The target is a DUF2059 domain-containing protein from Vibrio. Its site is an extended, mostly helical surface of nonpolar side chains interspersed with polar ones.

Target sequence: MLLVLPLHVMASEETKLEKLSELLEIMDMDAIVETIHAQVNEVTIQASKELNVSESKQAIIEQYYQDVNQMLREEVSWAKLKPMTMDVYMRQFTEAEISAMLAFYQTDEGQSILKKMPQVTQESMILSQTMMQNLAPRLQARIKQLHADIEEQ

The starting design, a 64-residue minibinder that meets the site with two helices: SARLVAAPLAAYLFMRGFLLELIGDSLVEDAKTSDGEDREIKREFARRLFRYAQGLYEFARSLI

Co-folded model of the target and the binder:
Amino acid sequence: MLLVLPLHVMASEETKLEKLSELLEIMDMDAIVETIHAQVNEVTIQASKELNVSESKQAIIEQYYQDVNQMLREEVSWAKLKPMTMDVYMRQFTEAEISAMLAFYQTDEGQSILKKMPQVTQESMILSQTMMQNLAPRLQARIKQLHADIEEQ
Amino acid sequence: SARLVAAPLAAYLFMRGFLLELIGDSLVEDAKTSDGEDREIKREFARRLFRYAQGLYEFARSLI
Repeated sequence: MLLVLPLHVMASEETKLEKLSELLEIMDMDAIVETIHAQVNEVTIQASKELNVSESKQAIIEQYYQDVNQMLREEVSWAKLKPMTMDVYMRQFTEAEISAMLAFYQTDEGQSILKKMPQVTQESMILSQTMMQNLAPRLQARIKQLHADIEEQ
Repeated sequence: SARLVAAPLAAYLFMRGFLLELIGDSLVEDAKTSDGEDREIKREFARRLFRYAQGLYEFARSLI
């Protein structure tokens, strides 16, 4: 038995899909994906330097991850991500939510926010990690004191 | 709503973490056919990338 959808549901899905396609187009997803690859490469370079290996081994490591990064740019591109991204958005968001996103990101302010997202997320992540680094020893010290207090009982 | 703004930020962080994990997975696989110091260097490199990715995932989840 074939599954038959009502005509107005099919037309609504086509409208939602068209709005979603336009939304992802105005977001300039090609540029966003390239920015992500560039930031991944930057992190990979930094992590490799922290290994503190000889200069000859460093050069080998750098060539290795440059080759892997190039392969990732080819295999994880917006062209390949787009169908998957659209499927996720169609399942997770309503047409009204997609319309609201489209309307917002078409504004000058929406476009400005999109262009600032990479820097904002990078700085926010660094701040979060810094907070955890500062809190971890203080938390460990308070846990150690708690153990000592319990043992005195 | 805050979800409409925060979801793209979370997606951005998840994708960064995913790519770092793929590089780390490649290193782990390549380490299986390496020996001695080279194997340990590749494993340590992968561990650092996985740790970075986990930090990105934790932050991304906190936004949503």

All structures and binding effects here come from computation, and none has been measured. Each candidate makes swaps in the incumbent, the best design so far, and is compared with it. Swapped residues always belong to the binder.

What follows from p.Pro8Val/p.Met15Trp/p.Asp30Phe/p.Asp38Glu? Pro8 touches target Met117, Met15 target Val33, Ile36 and Leu81, and Asp30 target Tyr64, while Asp38 pairs with target Lys57.

Prediction: Severely damaging, with no reliable binding arrangement. Tryptophan may overfill methionine's space, but no swap is isolated.

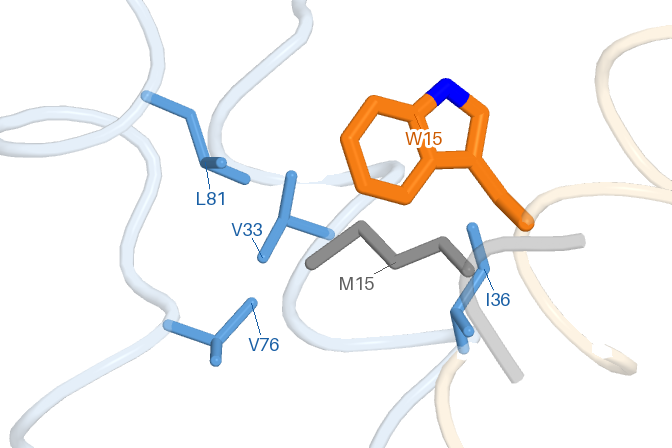
Binder p.Met15Trp beside target Val33, Ile36 and Leu81, with the old side chain gray, the new orange and target residues blue. Dashes in these pictures mark polar contacts in a single prediction; the text follows the consensus of the predictions, so the two can differ.

How does p.Arg3Glu/p.Leu49Gly fare? Arg3 meets target Phe93 and forms a salt bridge with target Glu97. Leu49 grazes target Thr44 and Ala47.

Prediction: The pair is highly damaging, and the binder's placement becomes uncertain. Charge repulsion and a helix loosened by glycine are both plausible causes.

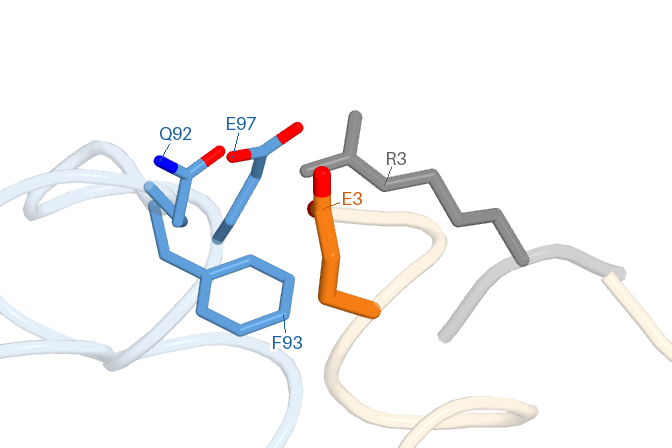
Binder p.Arg3Glu, overlaid on the incumbent's pose, near target Phe93 and Glu97.

What about p.Glu37Gln/p.Ile41Leu? Glu37 rests against target Lys57, and Ile41 against target Val53, Lys57 and Ile61.

Prediction: Damaging. Gln37 hydrogen-bonds to target Lys57, while Leu41 trades that lysine for target Leu51. Lost charge attraction or altered packing may be responsible.

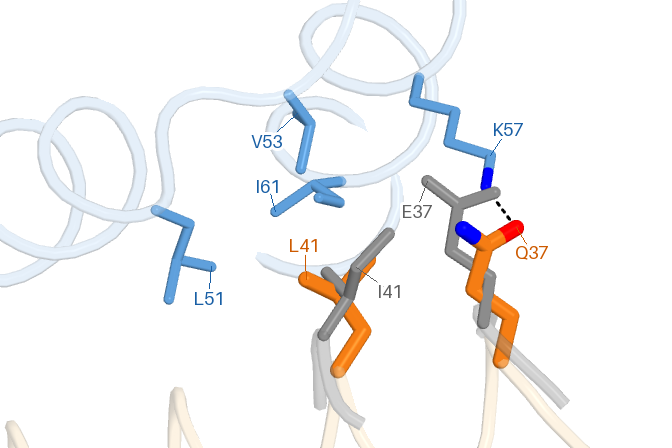
Binder p.Glu37Gln/p.Ile41Leu with target Leu51, Val53, Lys57 and Ile61.

How does p.Arg3Glu/p.Leu4Val/p.Ile41Arg/p.Leu56Gln compare? Arg3 contacts target Phe93 and Glu97, Leu4 target Met101, Ile41 target Val53, Lys57 and Ile61, and Leu56 target Met125.

Prediction: This set is severely damaging and leaves no trustworthy contacts. Like charges placed near target Glu97 and Lys57 could contribute.

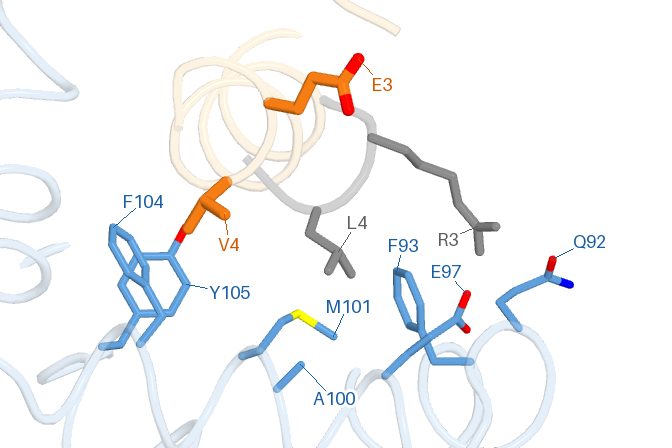
Binder p.Arg3Glu/p.Leu4Val, overlaid on the incumbent's pose, near target Phe93, Glu97 and Met101.

What does p.Met15His/p.Leu49Phe do? Met15 lies against target Val33, Ile36 and Leu81, and Leu49 brushes target Thr44 and Ala47.

Prediction: Very damaging, without a dependable complex. Histidine may be too polar for its patch, or phenylalanine too bulky.

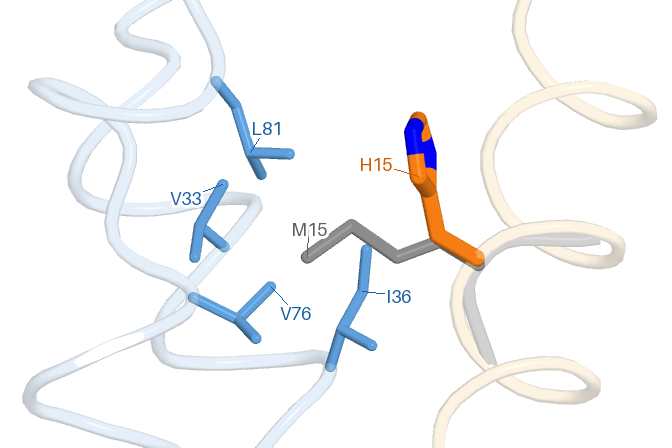
Binder p.Met15His, overlaid on the incumbent's pose, near target Val33, Ile36 and Leu81.

What happens with p.Leu13Tyr/p.Met15Trp/p.Ile41Gly/p.Glu44Phe? Leu13 touches target Thr121, Met15 the patch around target Ile36, Ile41 that around target Ile61, and Glu44 target Leu51.

Prediction: The binder cannot be placed reliably, a severely damaging result. The added rings may crowd the interface while glycine leaves a gap.

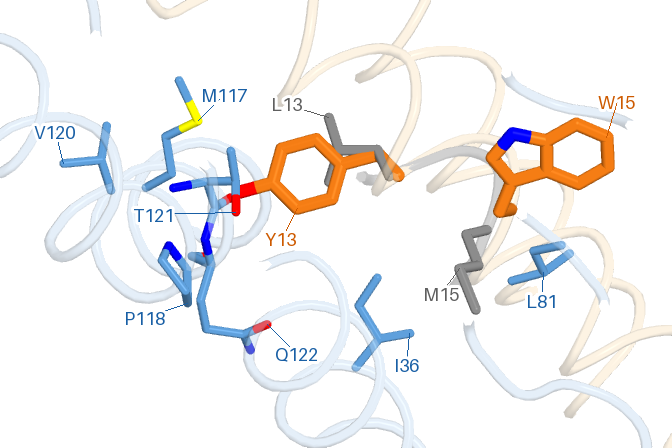
Binder p.Leu13Tyr/p.Met15Trp, overlaid on the incumbent's pose, near target Ile36, Leu81 and Thr121.

And p.Tyr12Met/p.Leu20Trp/p.Asp38Trp/p.Ile41Phe? Tyr12 contacts target Ile32, Ile36, Gln39 and Pro118, and Leu20 target Val40 and Val43. Asp38 and Ile41 both reach target Lys57.

Prediction: Highly damaging, with the binding geometry unresolved. Excess bulk or the loss of Asp38's salt bridge might explain it.

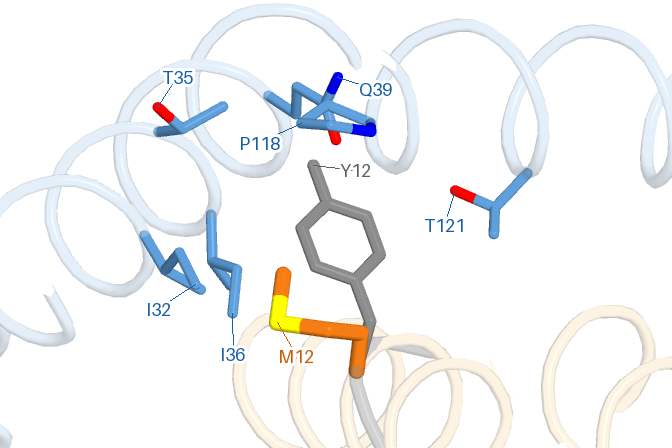
Binder p.Tyr12Met, overlaid on the incumbent's pose, near target Ile32, Ile36 and Gln39.

What does p.Tyr12Arg do alone? On the first helix, Tyr12 leans on target Ile32, Ile36 and Pro118 and hydrogen-bonds to target Gln39.

Prediction: The swap is advantageous and enters the incumbent. Arg12 keeps both isoleucine contacts, presumably through its hydrocarbon stem, but loses the others. Elsewhere, binder Tyr52 gains a hydrogen bond to target Glu50. The local contacts do not explain the benefit.

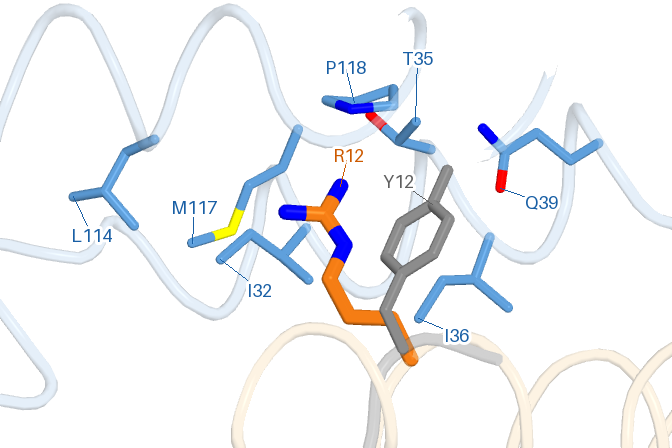
Binder p.Tyr12Arg with target Ile32, Ile36, Gln39 and Pro118.

How does p.Leu9Ile/p.Arg16Ile/p.Leu22Val/p.Leu56Ile fare? Leu9 touches target Met117 and Thr121, Leu22 target Leu72, and Leu56 target Met125. Arg16 meets target Val40 and hydrogen-bonds to target Gln39.

Prediction: Strongly advantageous, so all four carry forward. Ile16 nestles among target Gln39, Val40 and Met125, Ile9 meets target Met117 and Val120, and Val22 and Ile56 keep the same partners. Removing a charge from largely nonpolar surroundings may help, though the credit belongs to the set.

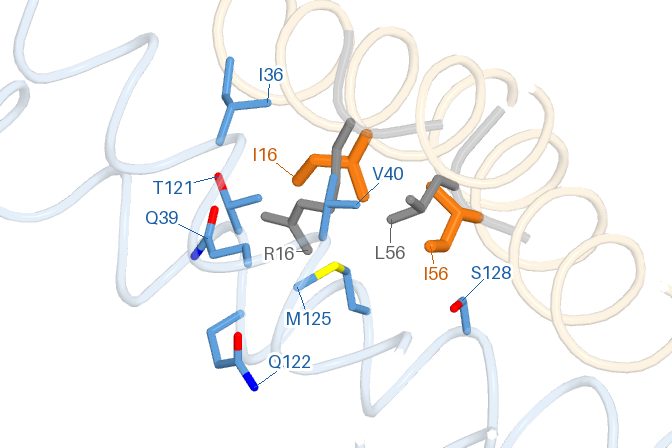
Binder p.Arg16Ile/p.Leu56Ile with target Gln39, Val40 and Met125.

What follows from p.Lys42Met/p.Arg51Gly/p.Tyr52Lys/p.Phe59Gln? Lys42 and Arg51 lack steady partners. Tyr52 contacts target Val43, Ala47, Glu50 and Gln129, and Phe59 target Ser124, Leu127, Ser128 and Met131.

Prediction: Tolerated but neutral, so the incumbent stays. Met42 reaches target Tyr64 and Lys52 forms a salt bridge with target Glu50, while Gln59 retains only target Ser124. Gains and losses may cancel.

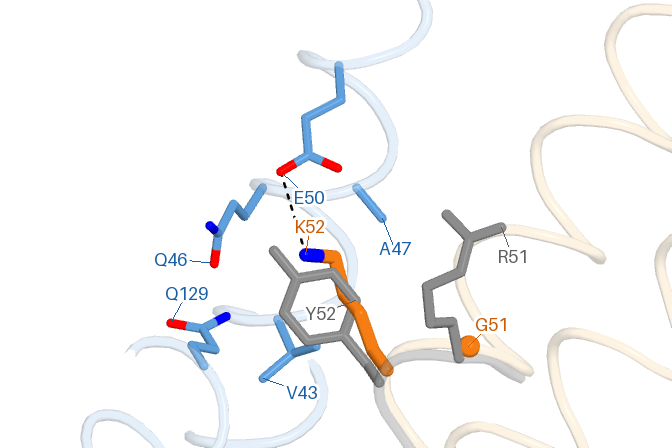
Binder p.Arg51Gly/p.Tyr52Lys with target Val43, Ala47, Glu50 and Gln129.

What about p.Ile9Val/p.Arg51Ser? Ile9 touches target Met117 and Val120, and Arg51 has no lasting target contact.

Prediction: The pair is tolerated, changes little and is not kept. Val9 retains only target Val120 and Ser51 stays free, suggesting some latitude in size.

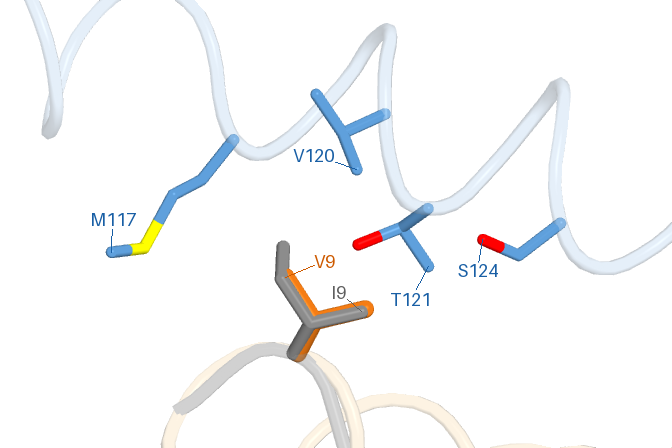
Binder p.Ile9Val with target Met117 and Val120.

How does p.Pro8Glu/p.Ile9Leu compare? Both old residues touch target Met117, and Ile9 also meets target Val120.

Prediction: This candidate is advantageous and becomes the incumbent. Glu8 adds a hydrogen bond to target Tyr105, the restored Leu9 regains target Thr121, and binder Leu4 settles against target Met101, Phe104 and Tyr105. Replacing proline may also steady the helix, although neither swap is tested alone.

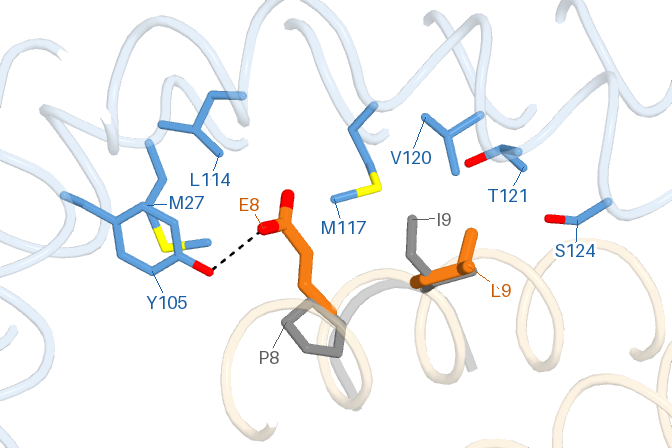
Binder p.Pro8Glu/p.Ile9Leu with target Tyr105, Met117, Val120 and Thr121.

What happens with p.Tyr52Lys/p.Phe59Leu? Tyr52 touches target Val43 and Ala47 and hydrogen-bonds with target Glu50 and Gln129. Phe59 covers target Ser124, Leu127, Ser128 and Met131.

Prediction: Tolerated, about level with the incumbent, which remains. Leu59 keeps only the serines, a loss perhaps offset by Lys52's salt bridge to target Glu50.

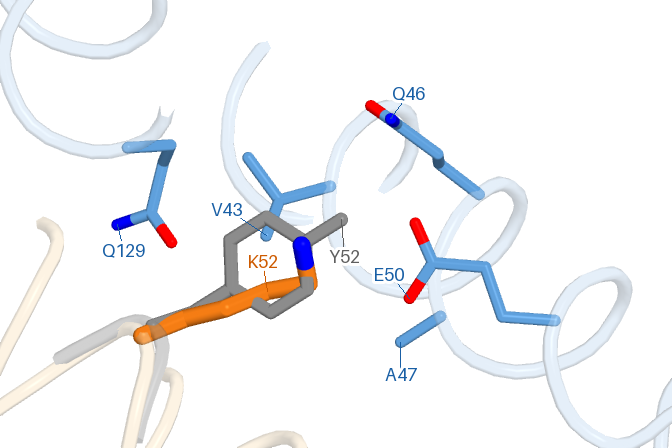
Binder p.Tyr52Lys with target Val43, Ala47, Glu50 and Gln129.

And p.Leu4Met/p.Glu8Val/p.Arg12Phe/p.Phe45Leu? Leu4 contacts target Met101, Phe104 and Tyr105, Glu8 target Tyr105 and Met117, and Arg12 target Ile32 and Met117. Phe45 sits among target Thr44, Ala47, Ser48, Leu51, Ile61 and Tyr65.

Prediction: Together these are severely damaging. Phe12 keeps arginine's partners, but Met4 loses the aromatic contacts, Val8 the hydrogen bond, and Leu45 its hold on target Thr44, Ala47 and Tyr65. Thinner packing along both helices is a likely cause.

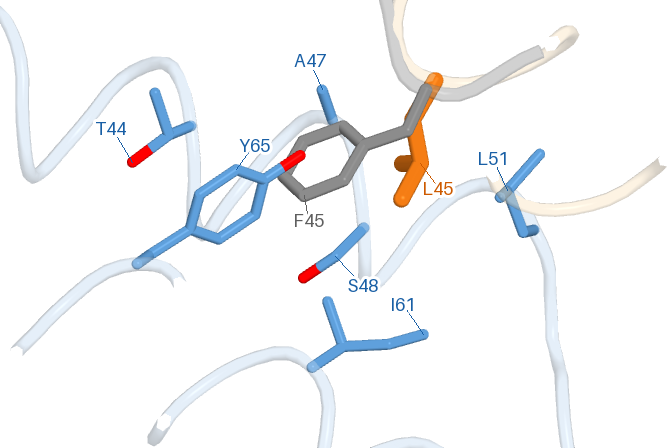
Binder p.Phe45Leu with target Thr44, Leu51, Ile61 and Tyr65.

What does p.Leu20Phe/p.Ile41Glu do? Leu20 rests on target Val40 and Val43, and Ile41 on target Val53, Lys57 and Ile61.

Prediction: Highly damaging, with no credible bound arrangement. The ring may crowd the valines, and glutamate may suit its nonpolar neighbors poorly despite the nearby lysine.

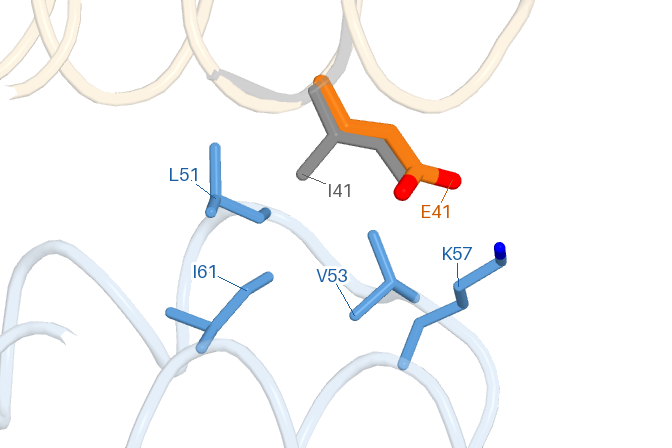
Binder p.Ile41Glu, overlaid on the incumbent's pose, near target Val53, Lys57 and Ile61.

How does p.Glu8Gln/p.Arg51Trp fare? Glu8 hydrogen-bonds to target Tyr105 and touches target Met117, while Arg51 skims target Gln129.

Prediction: The swaps are tolerated, bring no clear gain and are dropped. Trp51 reaches target Met132 and Ala136. Gln8 preserves both of glutamate's contacts, suggesting that the charge is dispensable.

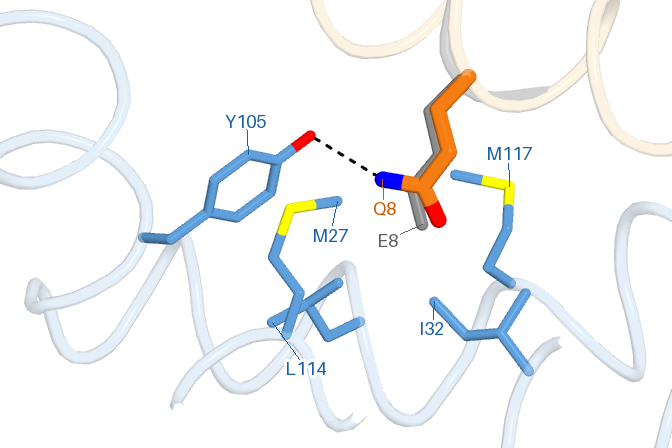
Binder p.Glu8Gln with target Tyr105 and Met117.

The best design overall carries p.Pro8Glu/p.Tyr12Arg/p.Arg16Ile/p.Leu22Val/p.Leu56Ile. This combination is predicted to be strongly advantageous over the start, and its interface is modelled with confidence.

Final sequence: SARLVAAELAARLFMIGFLLEVIGDSLVEDAKTSDGEDREIKREFARRLFRYAQGIYEFARSLI

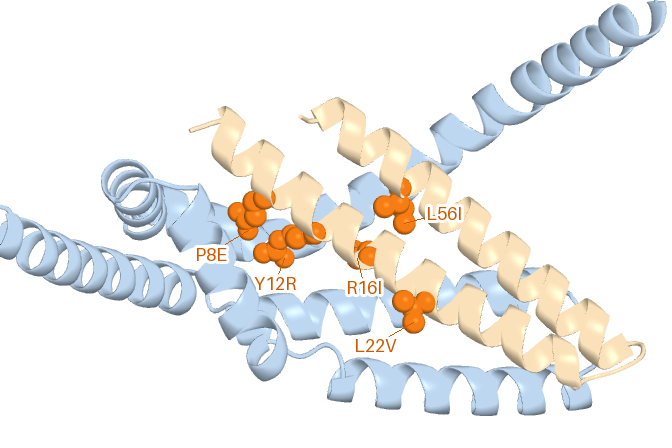
The final complex, with the target pale blue, the binder pale orange and side chains that differ from the start as orange spheres.

Against this target, the predictions favor a long nonpolar face supported by polar contacts. On the binder's first helix, Leu4 meets target Met101 and Phe104, Leu9 target Met117 and Val120, and Ile16, Leu19 and Leu20 gather around target Val40. Arginine is preferred to tyrosine at binder position 12, and position 8 suits glutamate or glutamine bonding to target Tyr105. On the second helix, Ile41 and aromatic Phe45 cover the region around target Ile61, while Asp38 and Arg48 complement target Lys57 and Glu50. Binder positions 51, 52 and 59 appear more forgiving.

The predictions disfavor replacing binder Met15, Ile41 or Leu49, shrinking Phe45, enlarging Leu20, reversing Arg3's charge or putting valine at position 8, although each of these warnings rests on swaps made in combination.